# Fitting an antibody Fv to a helix-turn-helix protein

The target was a helix-turn-helix domain-containing protein from Rhizobiaceae, and the binder an antibody Fv. Every structure and outcome described here was computed rather than measured.

Target: MTFTLVSMKTLAEHMSETKTRDQALADKVECDRSMITKIRLGQATPSLPLAVRISRQTGVPIESLIPVREGAPQ

Starting design: VH: EVQLVESGGGLVQPDGSLRLSCAVSGYTSGSLYVWNWIRQTPGKGLEWVASVLNDRLKDYNPSVKGRITISRDGSKNTFYLQMNSLRAEDTAVYYCAKERITDTSSRIDVWGQGTLVTVSS VL: DIQLTQSPSSLSASVGDRVTITCRASKSVSDSSYDLLNWYQQKPGRAPKLLIYAASNLQSGVPSRFSGSGSGTHFTLTISSLQPEDFATYYCQQSGGESVTFGQGTKVEIK

Here is the predicted structure of the unmutated complex.
């Protein structure tokens, strides 16, 4: 299943490839630039509504914006 | 209209295990939904337990970390709460609930009737 | 983790009264532009029912006598003219932090 092994594009990768500055994205998704910086660096988790706004603007999947948290043992 | 029905509650011994089920009917695709378990006691009120988005993004209240697992079987239109190592403080009414996400809001707009879990102490 | 504290914990009121319930958050519940604060009504033996979402938006099917306001860390639920069916417990809830949390509830009783 090679498709399931493909890494999702991160916000950092997208912004680097498109040369998008943090402030430019922040303006479009209606959030502070510092929050965009933290999300891009993996230092903060966006709210789900903010993740939707970023995903719609950038095409980055919501799953790439929300770190997977460890659950209970099976 | 979306309806949620919990089942699987009952009496369980300390350190025991229990699996709750939430049957979903009337589901309409096309919106971003998060499936939640929320519990309620007279002493602690409403407490969020766990949630799942897209069968992959799972999130848990730190108070239940390591003992509780949420899962969803989309083919059966059902999601589950597996509870292990149960303690007296896990005694509660457990609700399953649908959360709708938009680009500006997050809201829990449909709740089940609740199922009682009692951990004998 | 964002703690929500409601005031008052309970109140007694008569039909026709204006009722105001407050919810204070220990940290902002916004995602910068939008307040992720909801209000629910719960009657004994029943599940909670959504009234207000994103601080001030009325959920479909909820009477217009219910309204919400506030931002950041301070929010209010107002019932402009209390009706017999409004005697219930009211909860605020936030989704702005790392975990979902609820206020402790405000019980509205008949005087």

Numbering is sequential along each chain. HC and LC mark heavy- and light-chain residues; unprefixed residues belong to the target.

The starting design laid CDR-H3 against a target helix, with HC I101 packed on L48 and P49 and HC D103 engaging R53 and R56. CDR-L1 reached E30, C31 and S47 as well as that helix. In CDR-H2, HC N54, HC R56 and HC L57 met E63, while HC D59 joined LC E98 of CDR-L3 in pairing with R69. This design was the first baseline.

## HC T102->N + LC D31->E + LC Y34->I

This variant underperformed in silico and adopted a different pose. In CDR-L1, LC I34 lost the tyrosine's hydrogen bond to E30 and its packing on E30 and R53. LC E31 paired with R56, whereas the aspartate had held S47, L50 and R53. HC N102, replacing a marginal CDR-H3 contact, made a backbone hydrogen bond to R56. Losing the tyrosine may have helped unsettle the original pose.

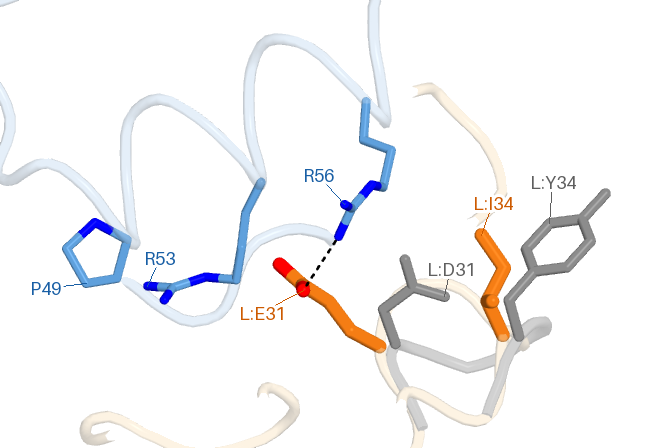
LC D31->E and LC Y34->I near P49, R53 and R56, with the old binder laid onto the new pose (old side chains gray, new orange, target blue). Each close-up shows one of several predicted models, with close polar atoms joined by dashes; a bond that most other predictions lack is treated as absent in the text.

## HC R56->P + HC T104->E + LC S33->N

Predicted binding was far weaker, and no reliable pose emerged. HC R56 had formed a salt bridge with E63, LC S33 had hydrogen-bonded to the E30 backbone, and HC T104 had grazed P49 and R53. Proline removes the charge and constrains the backbone, so it may have distorted CDR-H2.

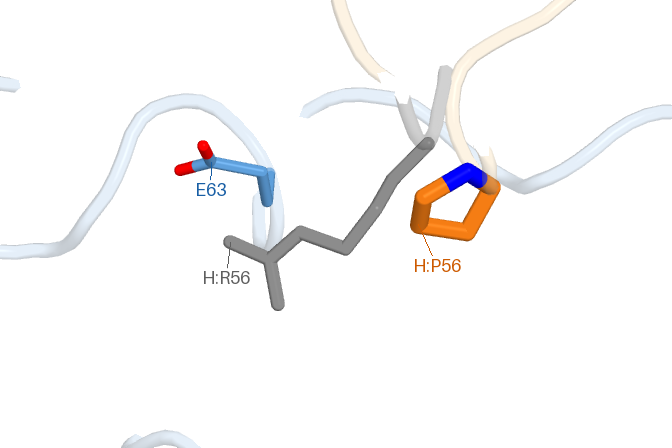
HC R56->P beside E63, with the variant laid onto the earlier pose.

## HC N54->G + HC D59->F + LC E98->P

Predicted binding was essentially unchanged, so the baseline stayed. The hydrogen bond from HC N54 to E63 disappeared, as did both salt bridges to R69. In exchange, HC F59 packed on I66 and R69, and HC Y60 reached A72. Nonpolar packing may have offset the polar losses.

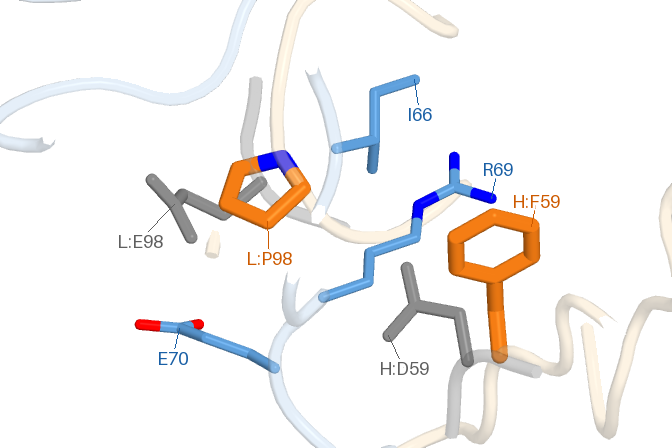
HC D59->F and LC E98->P with I66, R69 and E70.

## HC D59->F + LC D31->E + LC G96->K

These substitutions were predicted to strengthen binding, and they formed the new baseline. HC F59 traded the R69 salt bridge for packing on I66, a natural partner for an aromatic ring. The longer LC E31 gave up R53 but stayed on L50 and bonded to both the side chain and backbone of S47. LC K96 in CDR-L3, like the glycine, made no lasting contact. Nearby, LC S32 took over the E30 backbone bond from LC S33. No single substitution could be credited.

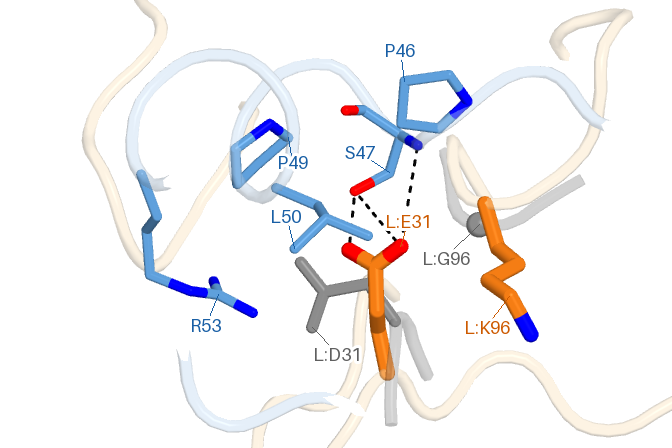
LC D31->E and LC G96->K with P46, S47, P49, L50 and R53.

## HC L32->P + HC R56->F + HC D103->Y + LC S95->G

The variant underperformed severely in silico, leaving its placement uncertain. HC L32 in CDR-H1 had packed on I62, while HC R56 and LC S95 had only brushed M8 and S47. Tyrosine could not reproduce the salt bridge from HC D103 to R56, a plausible cost, though proline in CDR-H1 may also have mattered.

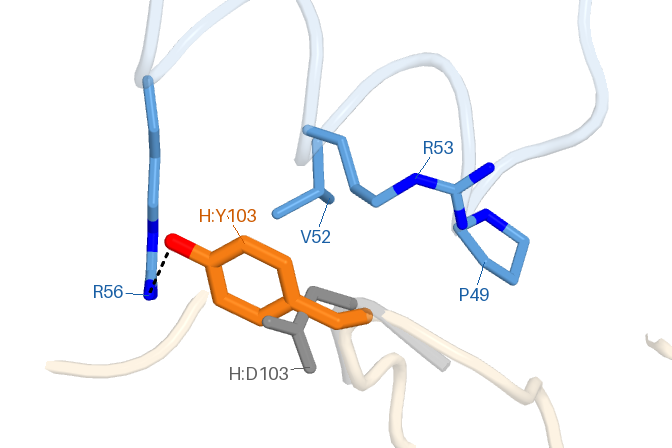
HC D103->Y beside P49, V52, R53 and R56.

## HC Y60->N + HC I101->S + HC T102->L + HC S105->Y

This set was predicted to weaken binding sharply and gave no dependable model of the complex. Of the four original residues, only HC I101 had been well packed; the others had skimmed E70, P49 or V52. A small, polar serine would probably cover the hydrophobic L48 and P49 poorly.

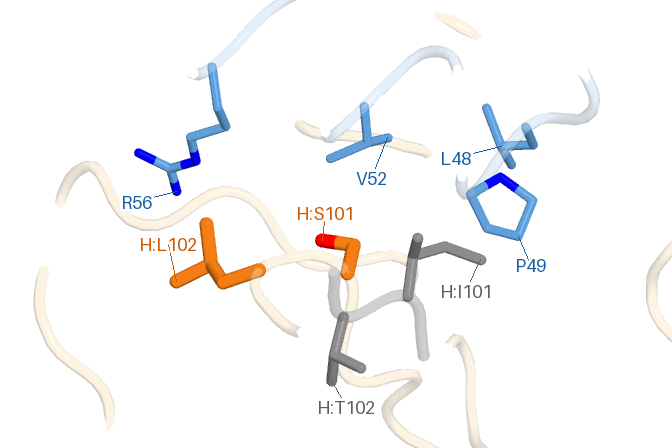
HC I101->S and HC T102->L near L48, P49, V52 and R56.

## HC D103->F + HC S106->E + LC E98->Q

Predicted binding was weaker. HC F103 kept the backbone hydrogen bond to R53 and spread over V52, R53 and R56, but lost the salt bridge. HC E106 extended the serine's P49 contact to L48, placing a charge by nonpolar residues. LC Q98 reduced the R69 salt bridge to a hydrogen bond. The extra packing apparently did not repay these electrostatic costs.

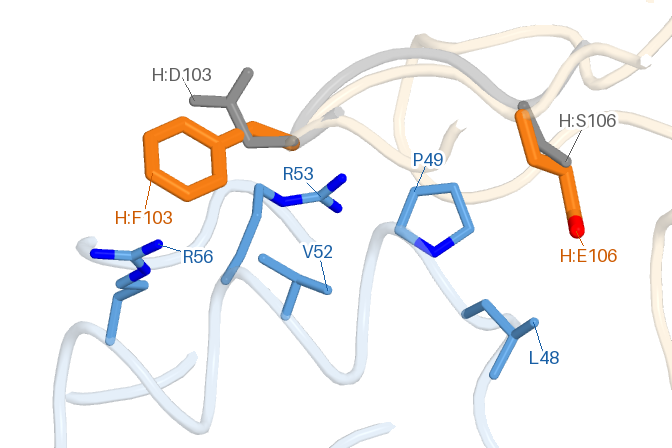
HC D103->F and HC S106->E with L48, P49, V52, R53 and R56.

## HC S105->A + LC L36->Y + LC S99->L

The combination underperformed the baseline in silico. In CDR-L1, LC Y36 added S47 to the leucine's packing on P49. HC A105 still only grazed P49, and LC position 99 in CDR-L3 remained out of contact. Elsewhere, LC E31 regained R53, LC Y34 packed on E30, and HC K58 met E70. These gains did not explain the result.

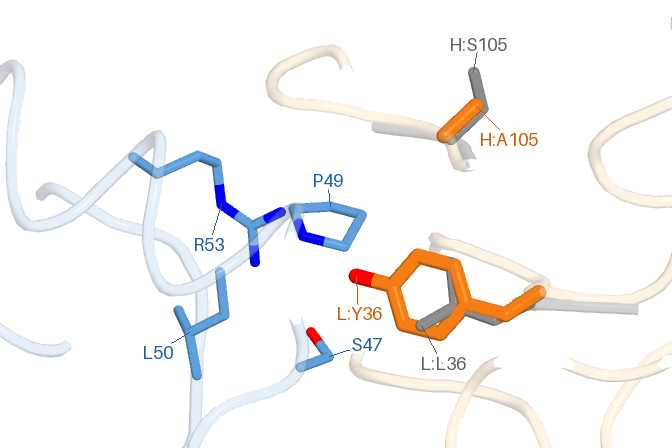
LC L36->Y and HC S105->A near S47, P49, L50 and R53.

## HC L53->I + HC K58->R + HC I101->F

Much weaker binding was predicted. In CDR-H2, HC I53 firmed up a faint contact with L48, and HC R58 came just within reach of R69 and E70. HC F101 kept L48 but exchanged P49 for V52. The ring may have fitted less well than branched isoleucine, although the contacts hardly accounted for so large a drop.

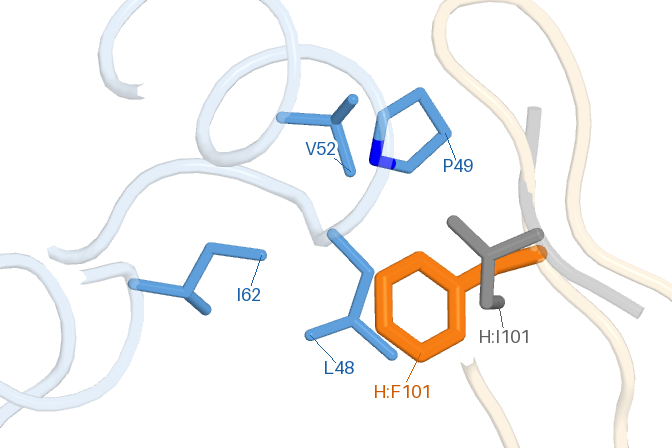
HC I101->F among L48, P49, V52 and I62.

## HC D103->E + LC S32->G + LC L36->Y

This variant outperformed in silico and became the baseline. HC E103 preserved the R56 salt bridge and the backbone bond to R53, while its extra methylene came with packing on V52 and R56. LC Y36 covered S47 and P49 and now also hydrogen-bonded to R53, which regained its salt bridge with LC E31. LC G32 surrendered the serine's bonds to the E30 and C31 backbone. Fuller engagement of the two arginines probably helped, but LC Y36 had not sufficed in its earlier combination.

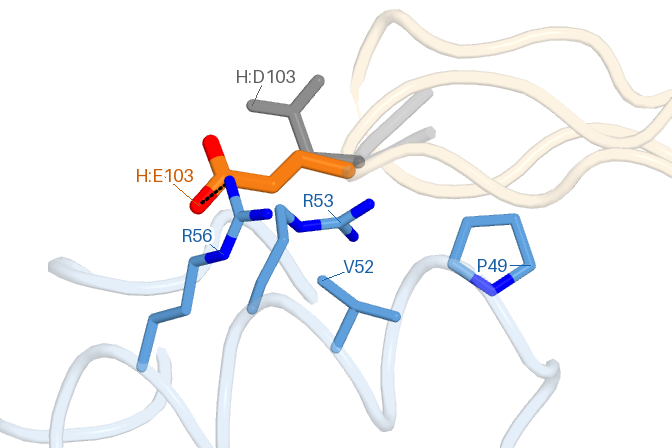
HC D103->E with P49, V52, R53 and R56.

## HC G30->L + LC S33->R + LC S99->L

The substitutions were predicted to weaken binding. LC R33 turned a faint contact with E30 into a salt bridge, while neither leucine, in CDR-H1 or CDR-L3, engaged the target. The contacts left the loss unexplained. LC S99->L had now appeared in two underperforming variants, though never alone.

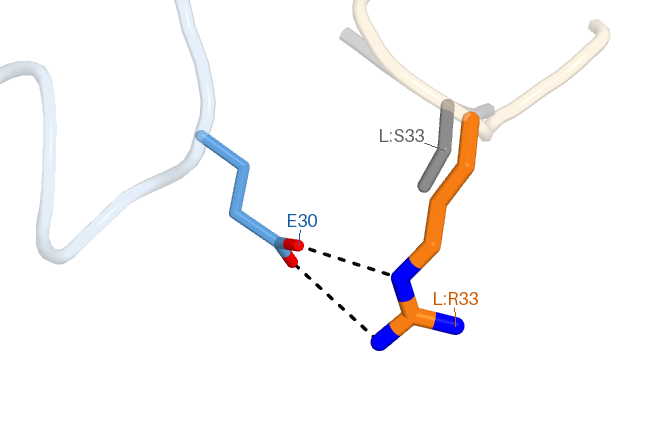
LC S33->R beside E30.

## HC L57->I + HC T104->S + HC S106->N + LC E31->G

Predicted binding fell steeply, and the Fv found no convincing pose. HC L57 had packed on E63 and I66, whereas HC T104 and HC S106 had lain at the fringe of P49. Glycine removed the side chain with which LC E31 had linked S47, L50 and R53. That was a likely cost, perhaps compounded by the altered branching at HC position 57.

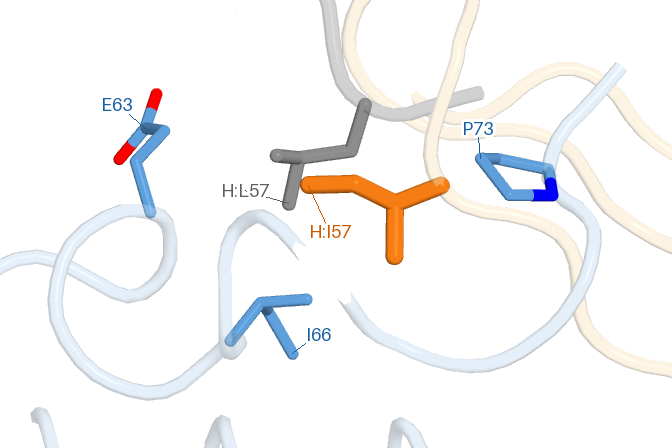
HC L57->I near E63, I66 and P73.

## HC L32->F + LC S30->T + LC E98->P

In silico, the variant underperformed. HC F32 packed on V52 and I62, which the leucine had only skimmed in this baseline. LC P98 lost the glutamate's contact with T45, and LC position 30 in CDR-L1 stayed clear of the target. Added aromatic bulk brought no net benefit, for reasons the contacts did not reveal.

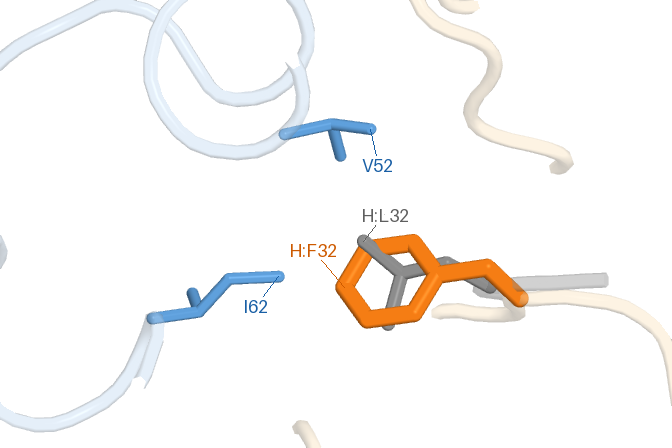
HC L32->F beside V52 and I62.

## HC I101->A + HC T102->Y + HC E103->D

Binding was predicted to be far weaker, with no trustworthy pose. Alanine removed most of the side chain that had covered L48 and P49, and tyrosine added bulk where threonine had grazed P49 and V52. Aspartate shortened the partner of R53 and R56, but earlier baselines had accommodated it, so suspicion fell mainly on the other two substitutions.

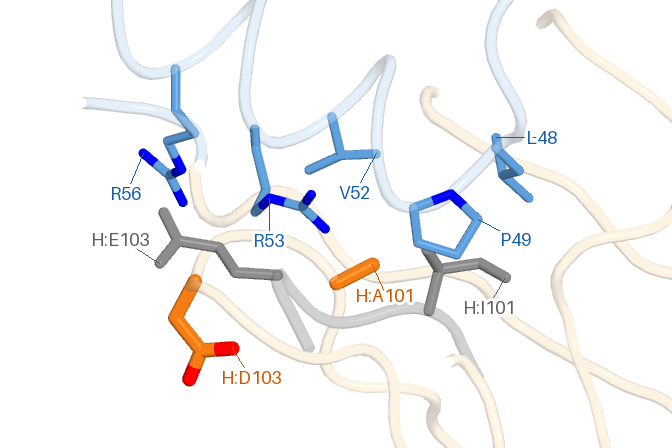
HC E103->D and HC I101->A with L48, P49, V52, R53 and R56.

## HC E99->G + HC S105->A + HC R107->Y + LC E98->P

Predicted binding was stronger, and all four substitutions were kept. HC positions 99 and 107 in CDR-H3 made no lasting target contact before or after. HC A105 still brushed P49, and LC P98 left T45 to graze E70. The gain may have been indirect, perhaps through the shape of CDR-H3. HC A105 and LC P98 had each appeared in underperforming variants, so neither was sufficient.

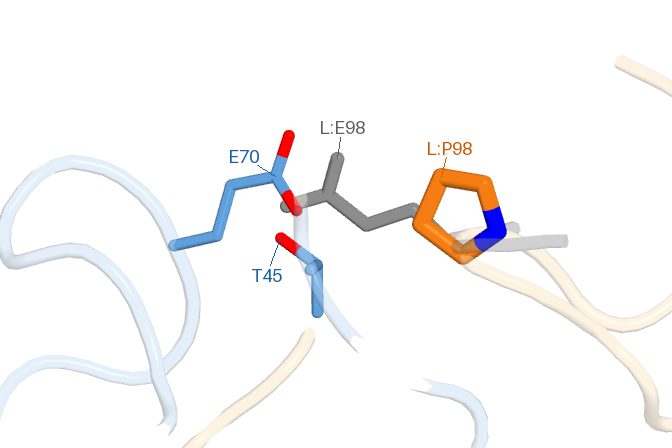
LC E98->P near T45 and E70.

## What the target wants

That last variant was the best overall, far outperforming the starting design in silico, with a confidently modelled interface.

Final design: VH: EVQLVESGGGLVQPDGSLRLSCAVSGYTSGSLYVWNWIRQTPGKGLEWVASVLNDRLKFYNPSVKGRITISRDGSKNTFYLQMNSLRAEDTAVYYCAKGRITETASYIDVWGQGTLVTVSS VL: DIQLTQSPSSLSASVGDRVTITCRASKSVSEGSYDYLNWYQQKPGRAPKLLIYAASNLQSGVPSRFSGSGSGTHFTLTISSLQPEDFATYYCQQSKGPSVTFGQGTKVEIK

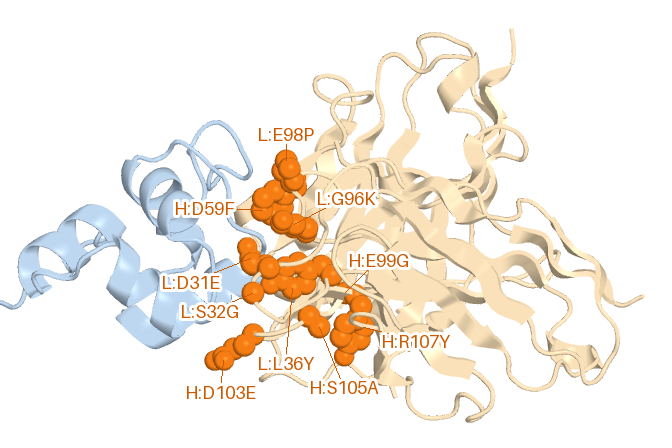
The final complex, with the target pale blue, the binder pale orange and side chains that differ from the start as orange spheres.

The predictions favored a hydrophobic center flanked by acidic and hydroxyl-bearing side chains. Branched HC I101 covered L48 and P49, supported by small HC S106. Glutamates at HC 103 and LC 31 paired with R56 and R53, respectively, the latter also bonding to S47. Tyrosines at LC 34 and LC 36 combined packing with hydrogen bonds to E30 and R53. In CDR-H2, HC L57 and HC F59 supplied nonpolar cover for I66, HC N54 bonded to E63, and HC K58 rested on Q74. Salt bridges to R69 appeared dispensable.

The predictions disfavored variants that shrank or enlarged HC I101, removed the acid at HC 103 or LC 31, replaced LC Y34, or put proline at HC 32 or HC 56. Because substitutions always came in groups, these preferences remained inferences, and an added contact alone was no assurance of stronger predicted binding.